Q: What are the two sequences?

A: The target is an XRE family transcriptional regulator from Eubacteriales, possibly just one domain: MKLVPYGKRLIKLRGNRSQAEVAKAVGIATSTLGMYETEQRVPRDSTKIALAKYYKTTVQKIFLPKMSHKVT

The starting binder is an antibody Fv: VH: EVQLVESGGGLVQPGGSLRLSCAASGFTFSDYPMHWVRQAPGKGLEWVASIGPYTGGSSYADSVKGRFTISADTSKNTAYLQMNSLRAEDTAVYYCARDYTSDDDEGGDGGSYFGYWGQGTLVTVSS VL: DIQMTQSPSSLSASVGDRVTITCRASQSISKYLAWYQQKPGKAPKLLIYSASSLASGVPSRFSGSRSGTDFTLTISSLQPEDFATYYCQQVYDFPFTFGQGTKVEIK

Computed backbone of the complex, before any changes:
């Protein structure tokens, strides 16, 4: 099983919404969201929480590696 | 002390290539986005490219997209700008810059402000 | 692209003067604006980030303010070392764009 980078998860969660719409909702610059999605910057914990809250998911589901089911 | 030192500028003919280097010290290189900004003689500032040194994720100004490549080597604490297919309008002093804060630093607002700059290196594209 | 329009393009002032430079964004950029100082032959120096926050080591005579898409850099009492060119920059969206600059000259 291949780990999915958090930047790609952020792009998928955003879907058809603009970067500007999401960035405004979480209180960051549009370019900064773009930098997160291309992994040029790593969000601080407060921004990780805001993104997770906005996308109605958890920080863990966005930013942490997924566990392999093969081990169990 | 944060230090950024550019090198690799010089005189080159149109259509030629140069690689600029930005040697960094005094901070954890992989934690901060790096940028290239240029200034044509007697003119204002123009953003060229940005990179996250850890992942290599990058962004470019439209004027250089497809011709310039930004890269980073974390083992050497160095960012690079490979410039190909150079044109007369690429003549400028090229600065590298680092973000003022990382998102892990206290006091960040989620913006990418250029807090530290090198001395610049001159690129002249002339026949 | 977001255009940043500075005014004036240049000004002459005396030591001790209050100097005001303005920068207008072509669209909302929230607070995501920086001010830089550049002296001849030198790299730019960050003065103000987040529209109004003073960068480390910058004298308190420098201040920034925002009203909508209009941003102001103020030098409350101009000093000899403040004669330079000043640039605003938006960092709201790619491409990052600068104003054309304002040259502050000795009268």
């Amino acid at each position: 099983m291949k780990l999915v980078p958090y930047g790609k998860r952020l792009i998928k969660l955003r879907g058809n919404r603009s970067q500007a719409e999401v960035a405004k909702a979480v209180g960051i610059a549009t370019s900064t969201l773009g930098m997160y999605e291309t992994e040029q910057r790593v969000p601080r914990d407060s921004t990780k929480i805001a993104l997770a809250k906005y996308y109605k998911t958890t920080v863990q589901k966005i930013f942490l590696p997924k566990m392999s089911h093969k081990v169990t | 002390e944060v230090q950024l030192v550019e090198s690799g500028g010089g005189l080159v003919q149109p259509g030629g290539s140069l690689r600029l280097s930005c040697a960094a010290s005094g901070f954890t290189f992989s934690d901060y986005p790096m940028h290239w900004v240029r200034q044509a003689p007697g003119k204002g500032l123009e953003w060229v490219a940005s990179i996250g040194p850890y992942t290599g994720g990058s962004s470019y100004a439209d004027s250089v997209k497809g011709r310039f490549t930004i890269s980073a080597d974390t083992s050497k604490n160095t960012a690079y700008l490979q410039m190909n297919s150079l044109r007369a309008e690429d003549t400028a002093v090229y600065y590298c810059a680092r973000d003022y804060t990382s998102d892990d630093d206290e006091g960040g607002d989620g913006g990418s402000y250029f807090g530290y700059w090198g001395q610049g290196t001159l690129v002249t594209v002339s026949s | 692209d977001i255009q940043m329009t500075q005014s004036p393009s240049s000004l002459s002032a005396s030591v001790g003067d209050r100097v005001t430079i303005t920068c207008r964004a072509s669209q909302s950029i929230s607070k995501y604006l920086a001010w830089y100082q550049q002296k001849p032959g030198k790299a730019p120096k960050l003065l103000i980030y987040s529209a109004s926050s003073l960068a480390s080591g910058v004298p308190s005579r420098f201040s920034g303010s925002r009203s909508g898409t209009d941003f102001t850099l103020t030098i409350s009492s101009l000093q000899p070392e403040d004669f330079a060119t000043y640039y605003c920059q938006q960092v709201y969206d790619f491409p990052f764009t600068f104003g054309q600059g304002t040259k502050v000259e000795i009268k």

Q: Where is the site?

A: It spans target G27 to T32, M35, Y36 and T38 to T47, mixing helix and loop. Binder residues are marked HC (heavy chain) or LC (light chain), numbered sequentially along each chain. All structures and outcomes here are computed, not measured. Each mutant is built on the reference, the best design so far, and compared with it.

Q: Do LC V91E and F94Q, in CDR-L3, make the binder bind better?

A: No, it is predicted to bind worse. Two hydrophobic side chains turn polar, but neither the start nor the mutant docks reliably, so contacts cannot say why.

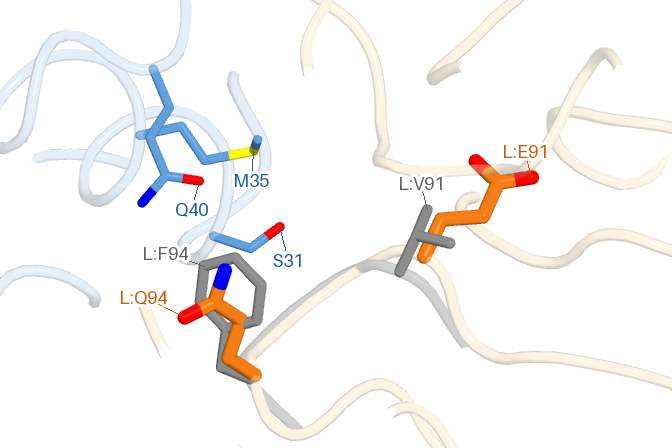
LC V91E and F94Q with target S31, M35 and Q40; close-ups show old side chains gray, new ones orange and target residues blue. The close-ups each come from a single predicted structure, whose polar contacts are dashed; some don't hold up in repeat predictions, and the text doesn't count them.

Q: Were it to carry HC G52I in CDR-H2 and LC D93G in CDR-L3, how would it fare?

A: Likely worse than the reference. One swap adds bulk and the other removes a charge, with no trustworthy pose to interpret either.

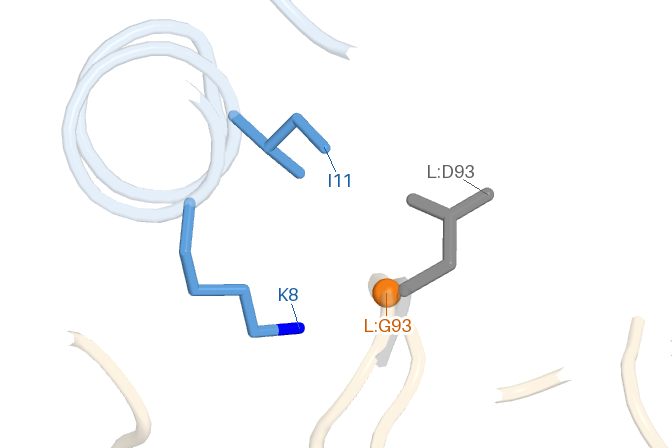
LC D93G with target K8 and I11, the old binder overlaid on the new pose.

Q: Would you expect HC G52V and G57S to help?

A: No, they should hinder engagement. Both CDR-H2 glycines gain side chains, which may restrict the loop, but placement remains uncertain.

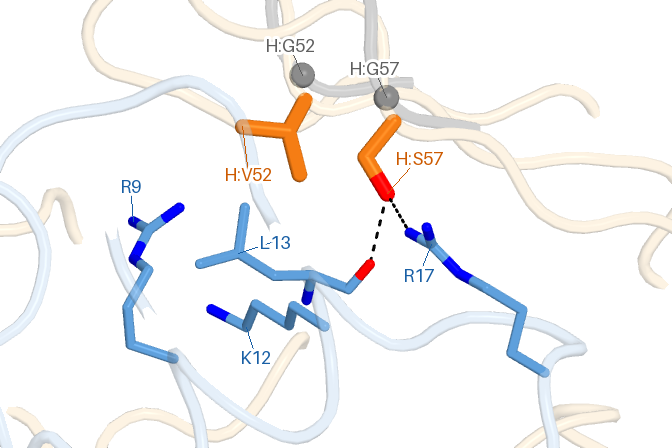
HC G52V and G57S with target R9, K12, L13 and R17, the old binder overlaid on the new pose.

Q: Is binding preserved, improved or reduced following HC G57T and, in CDR-H3, G111E?

A: Preserved, by prediction. A pose does emerge: HC T57 hydrogen-bonds to the target T38 backbone, and HC E111 to T32 and the A29 backbone. These bring no clear advantage, so the start remains the reference.

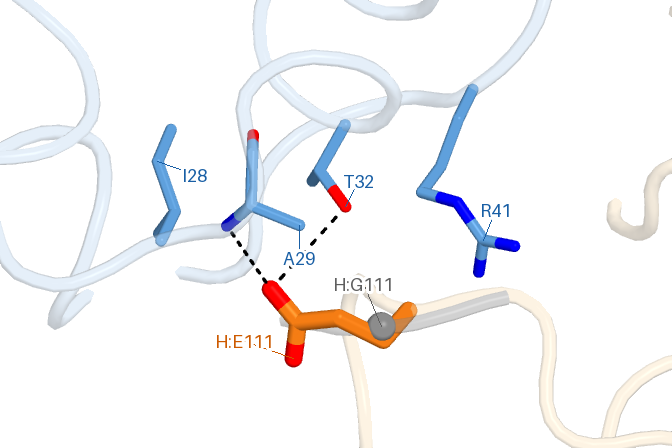
HC G111E with target I28, A29, T32 and R41.

Q: With HC Y100R in CDR-H3 and LC Y92M in CDR-L3, does the binder become less sticky?

A: No, it is predicted to become far stickier. Where the reference has no settled pose, LC M92 rests against target A29 and makes backbone hydrogen bonds with T30 and S31. HC R100 holds no lasting contact. Flexible methionine may fit this spot better than tyrosine, but neither swap is tested alone. Both enter the reference.

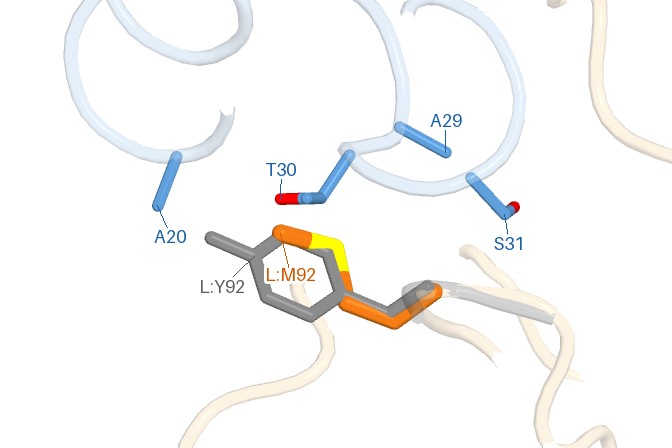
LC Y92M with target A20, A29, T30 and S31.

Q: Will HC P33R, in CDR-H1, let it engage more strongly?

A: No, far less strongly in the model. The proline nestles against target M35 and R41, and with arginine the pose becomes unreliable. A long, positive side chain probably suits neither the space nor the neighboring R41.

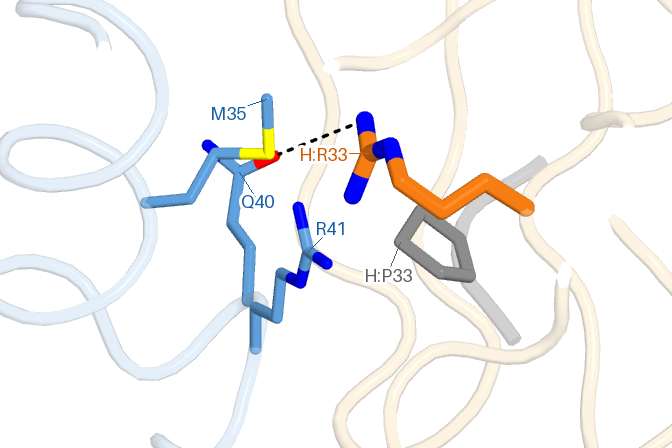
HC P33R with target M35, Q40 and R41.

Q: Does HC G57S alone improve binding?

A: No, predicted binding drops sharply. The glycine only grazes target T38 and Q40, yet with serine there is no dependable pose. Such light contacts do not explain the loss.

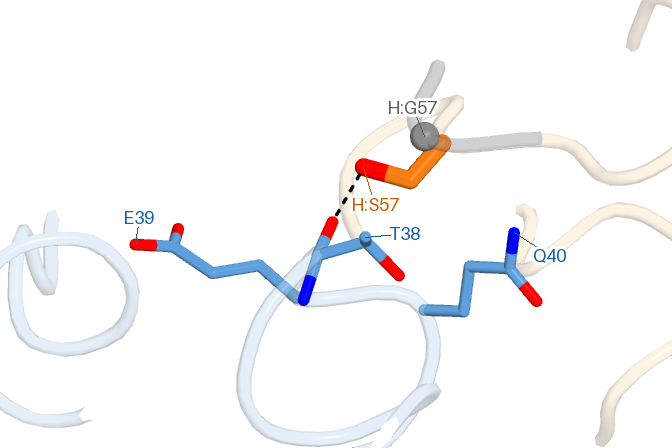
HC G57S with target T38, E39 and Q40.

Q: How would it fare with LC Y32F, in CDR-L1?

A: Likely worse than the reference. The ring still lies against target I28 and A29, but the hydrogen bonds to the G27 and A29 backbone go. The missing hydroxyl seems to outweigh a new bond from HC D103 to the target V42 backbone.

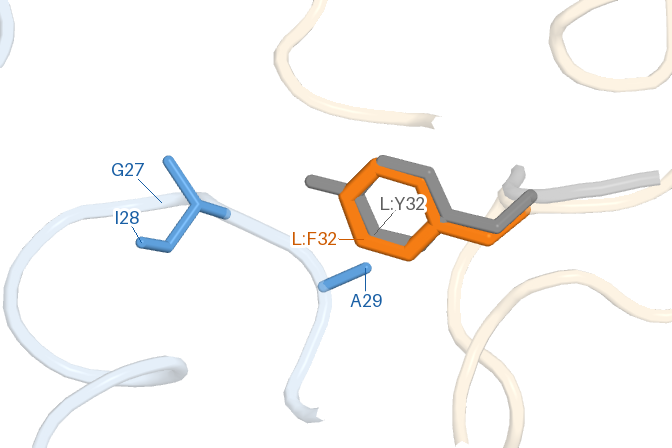
LC Y32F with target G27, I28 and A29.

Q: Would you expect HC G57S to help alongside E106D in CDR-H3?

A: No, the pair should greatly hinder engagement. HC E106 has no persistent contact to lose, yet docking again becomes uncertain. The serine alone already does that on this reference.

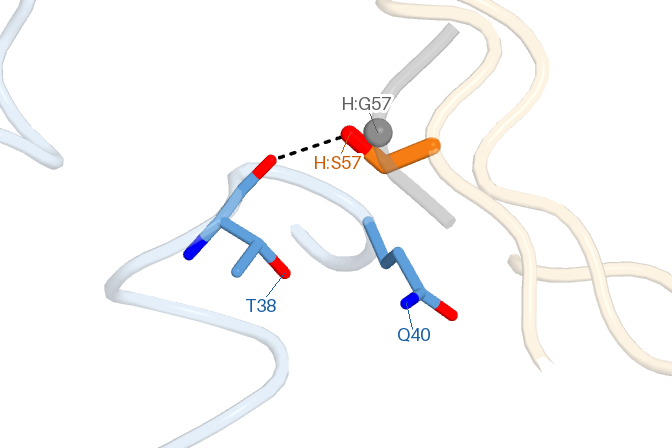
HC G57S with target T38 and Q40.

Q: What happens to binding following HC G108D in CDR-H3 and LC D93L?

A: It is predicted to improve. HC D108 keeps the glycine's backbone bond to target R44, leans against that residue and adds a salt bridge to R41. LC L93 touches target T30, as the aspartate does. HC G110 trades its bond to R41 for one to A29, while HC R100 nears the like-charged R41. An acid plausibly suits these target arginines, though the credit cannot be split. Both swaps are kept.

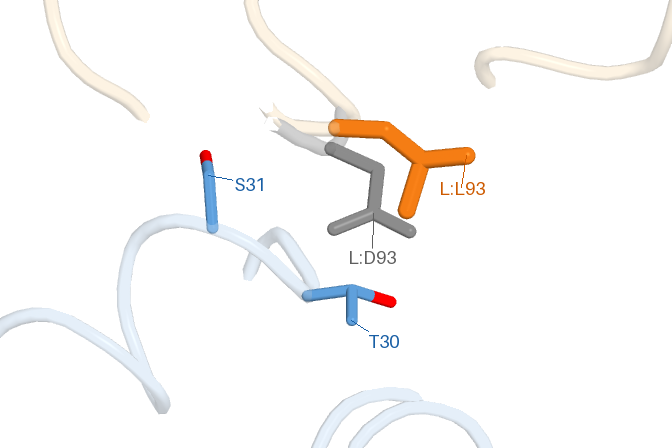
LC D93L with target T30 and S31.

Q: Does HC G57S make this updated reference less sticky?

A: No, stickier, according to the prediction. Glycine's glancing contact gives way to a closer fit against target T38 and Q40, with hydrogen bonds to the T38 backbone and, through the serine's own backbone, to Q40. HC R100 also gains contact with target R41 and bonds to the V42 backbone. The previous two swaps may position the binder so that serine fits. It joins the reference.

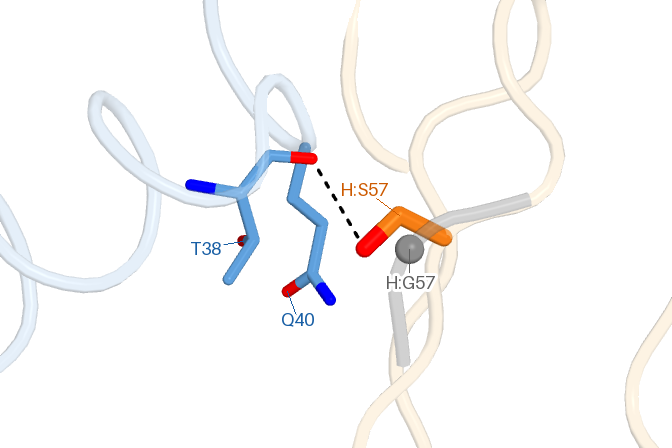
HC G57S with target T38 and Q40.

Q: Will HC E106D with LC F94L strengthen engagement?

A: No, it should be about as strong. The shorter acid withdraws from target R44 but also from the like-charged D45. Leucine only brushes target S31, whereas phenylalanine covers S31 and M35. Less repulsion may offset less contact. The reference stands.

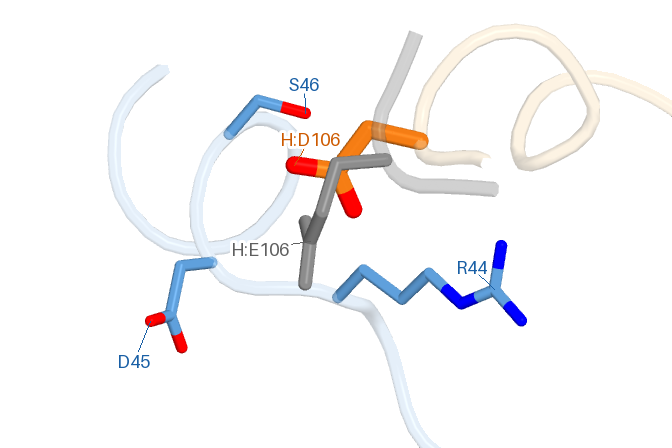
HC E106D with target R44, D45 and S46.

Q: Do HC D103Q and E106S, both in CDR-H3, improve binding?

A: No, computed binding is far worse. In the reference, the HC D103 backbone bonds to target R44 and HC E106 lies against it. The mutant has no reliable placement, perhaps because removing two acids weakens attraction to this arginine-bearing loop.

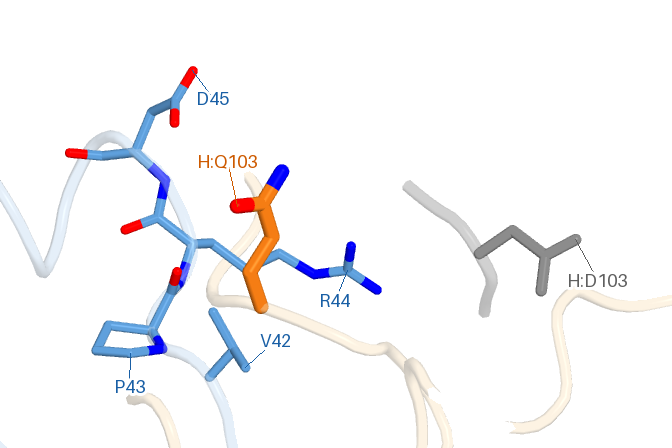
HC D103Q with target V42, P43, R44 and D45, the mutant overlaid on the earlier pose.

Q: Were it to carry HC G52L and S59H, in CDR-H2, how would it fare?

A: Likely far worse than the reference. Leucine presses on target Q40 and R41, where glycine only skims Q40, and histidine loses the serine's hydrogen bond to Q40. HC S58 gains a backbone bond to Q40, but HC S57 loses its own and HC T55 loses packing against target E39. The added bulk seems to displace the loop.

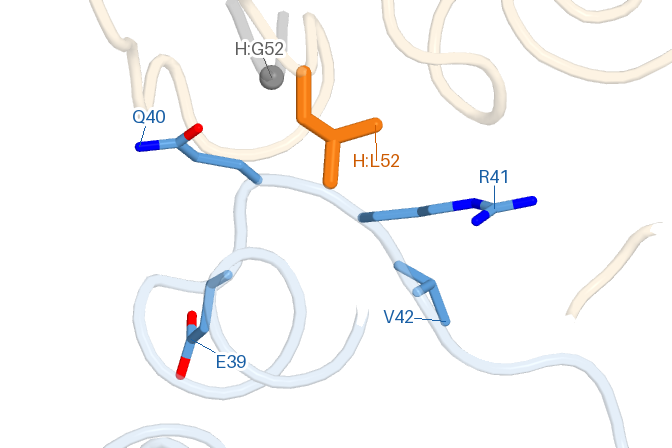
HC G52L with target E39, Q40, R41 and V42.

Q: Would you expect HC G110F, in CDR-H3, to help?

A: No, modelled engagement seems unaffected. The ring meets target I28 and the backbone bond to A29 survives, but the bond to T32 goes, as does the salt bridge from HC D109 to target R41. Gains and losses appear to cancel, and glycine stays.

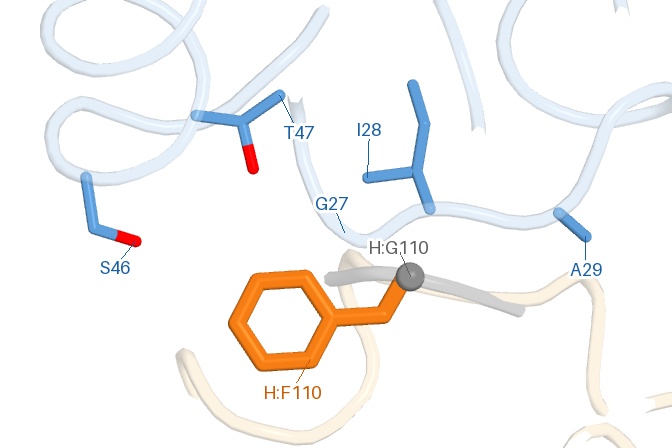
HC G110F with target G27, I28, A29, S46 and T47.

Q: Is binding preserved, improved or reduced following HC P33R and LC Y32E?

A: Greatly reduced, by prediction, with no credible pose. Gone are the proline beside target M35 and R41 and the tyrosine that covers I28 and A29 while bonding to the G27 and I28 backbone. HC P33R hurts alone on an earlier reference, so the glutamate's share is unclear.

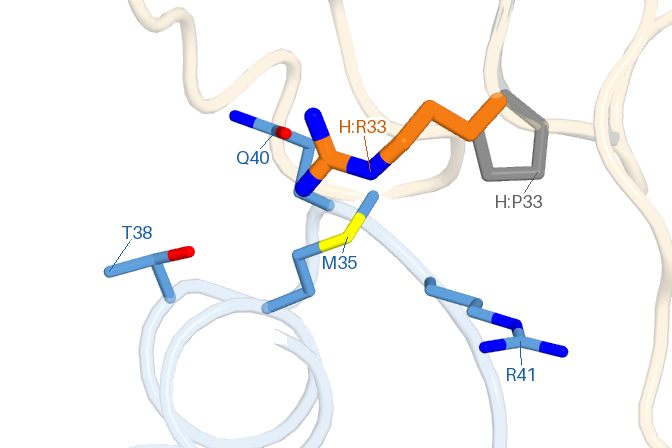
HC P33R with target M35, T38, Q40 and R41, the mutant overlaid on the earlier pose.

Q: With LC Y32I and V91L, does the binder become less sticky?

A: Yes, far less sticky in the model, and its placement is uncertain. Isoleucine lacks both the tyrosine's ring and its hydroxyl. Leucine might also disturb the backbone bond from LC V91 to target S31, but the effects cannot be separated.

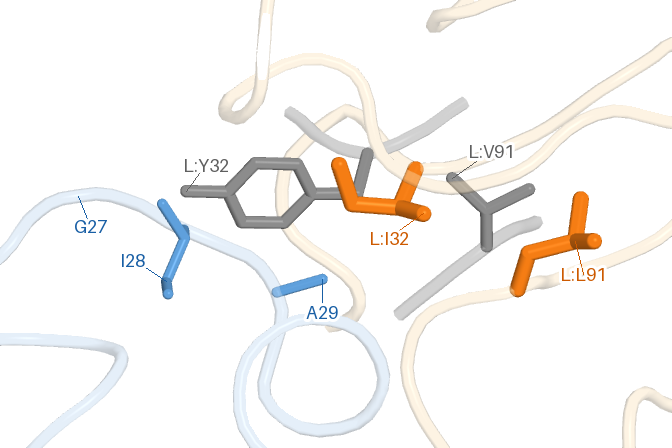
LC Y32I and V91L with target G27, I28 and A29.

Q: Which design is best overall?

A: The one with HC G57S, Y100R and G108D plus LC Y92M and D93L. It has a confidently modelled interface and is predicted to bind far better than the start: VH: EVQLVESGGGLVQPGGSLRLSCAASGFTFSDYPMHWVRQAPGKGLEWVASIGPYTGSSSYADSVKGRFTISADTSKNTAYLQMNSLRAEDTAVYYCARDRTSDDDEGDDGGSYFGYWGQGTLVTVSS VL: DIQMTQSPSSLSASVGDRVTITCRASQSISKYLAWYQQKPGKAPKLLIYSASSLASGVPSRFSGSRSGTDFTLTISSLQPEDFATYYCQQVMLFPFTFGQGTKVEIK

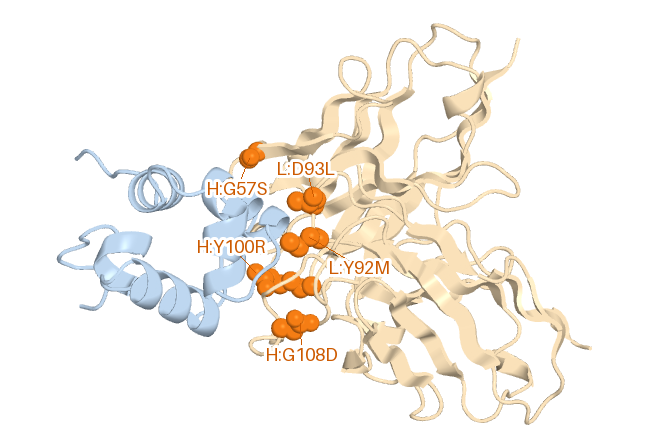
The final complex, with the target pale blue, the binder pale orange and side chains that differ from the start as orange spheres.

Q: What does this target want from a binder?

A: Around target R41 and R44, the predictions favor an acidic CDR-H3. HC D99 and D109 form salt bridges with R41, and D109 also bonds to Y36 and T47. HC D108 arrives with a gain, though its contacts do not persist in the final model. HC R100 is accommodated despite its charge, bonding to the target V42 backbone.

Along target G27 to S31, they favor tyrosine at LC 32, for both ring and hydroxyl, backbone bonds from LC V91 and M92, and nonpolar contact from LC M92, L93, F94 and F96. Against target M35 and R41, they favor compact HC P33. At target T38 to Q40, they favor small hydroxyl side chains at HC 55, 57 and 59, although S57 helps only once HC D108 and LC L93 are present.

They disfavor arginine at HC 33, losing the LC Y32 hydroxyl, enlarging HC 52 and 59 together, and removing the acids at HC 103 and 106 together.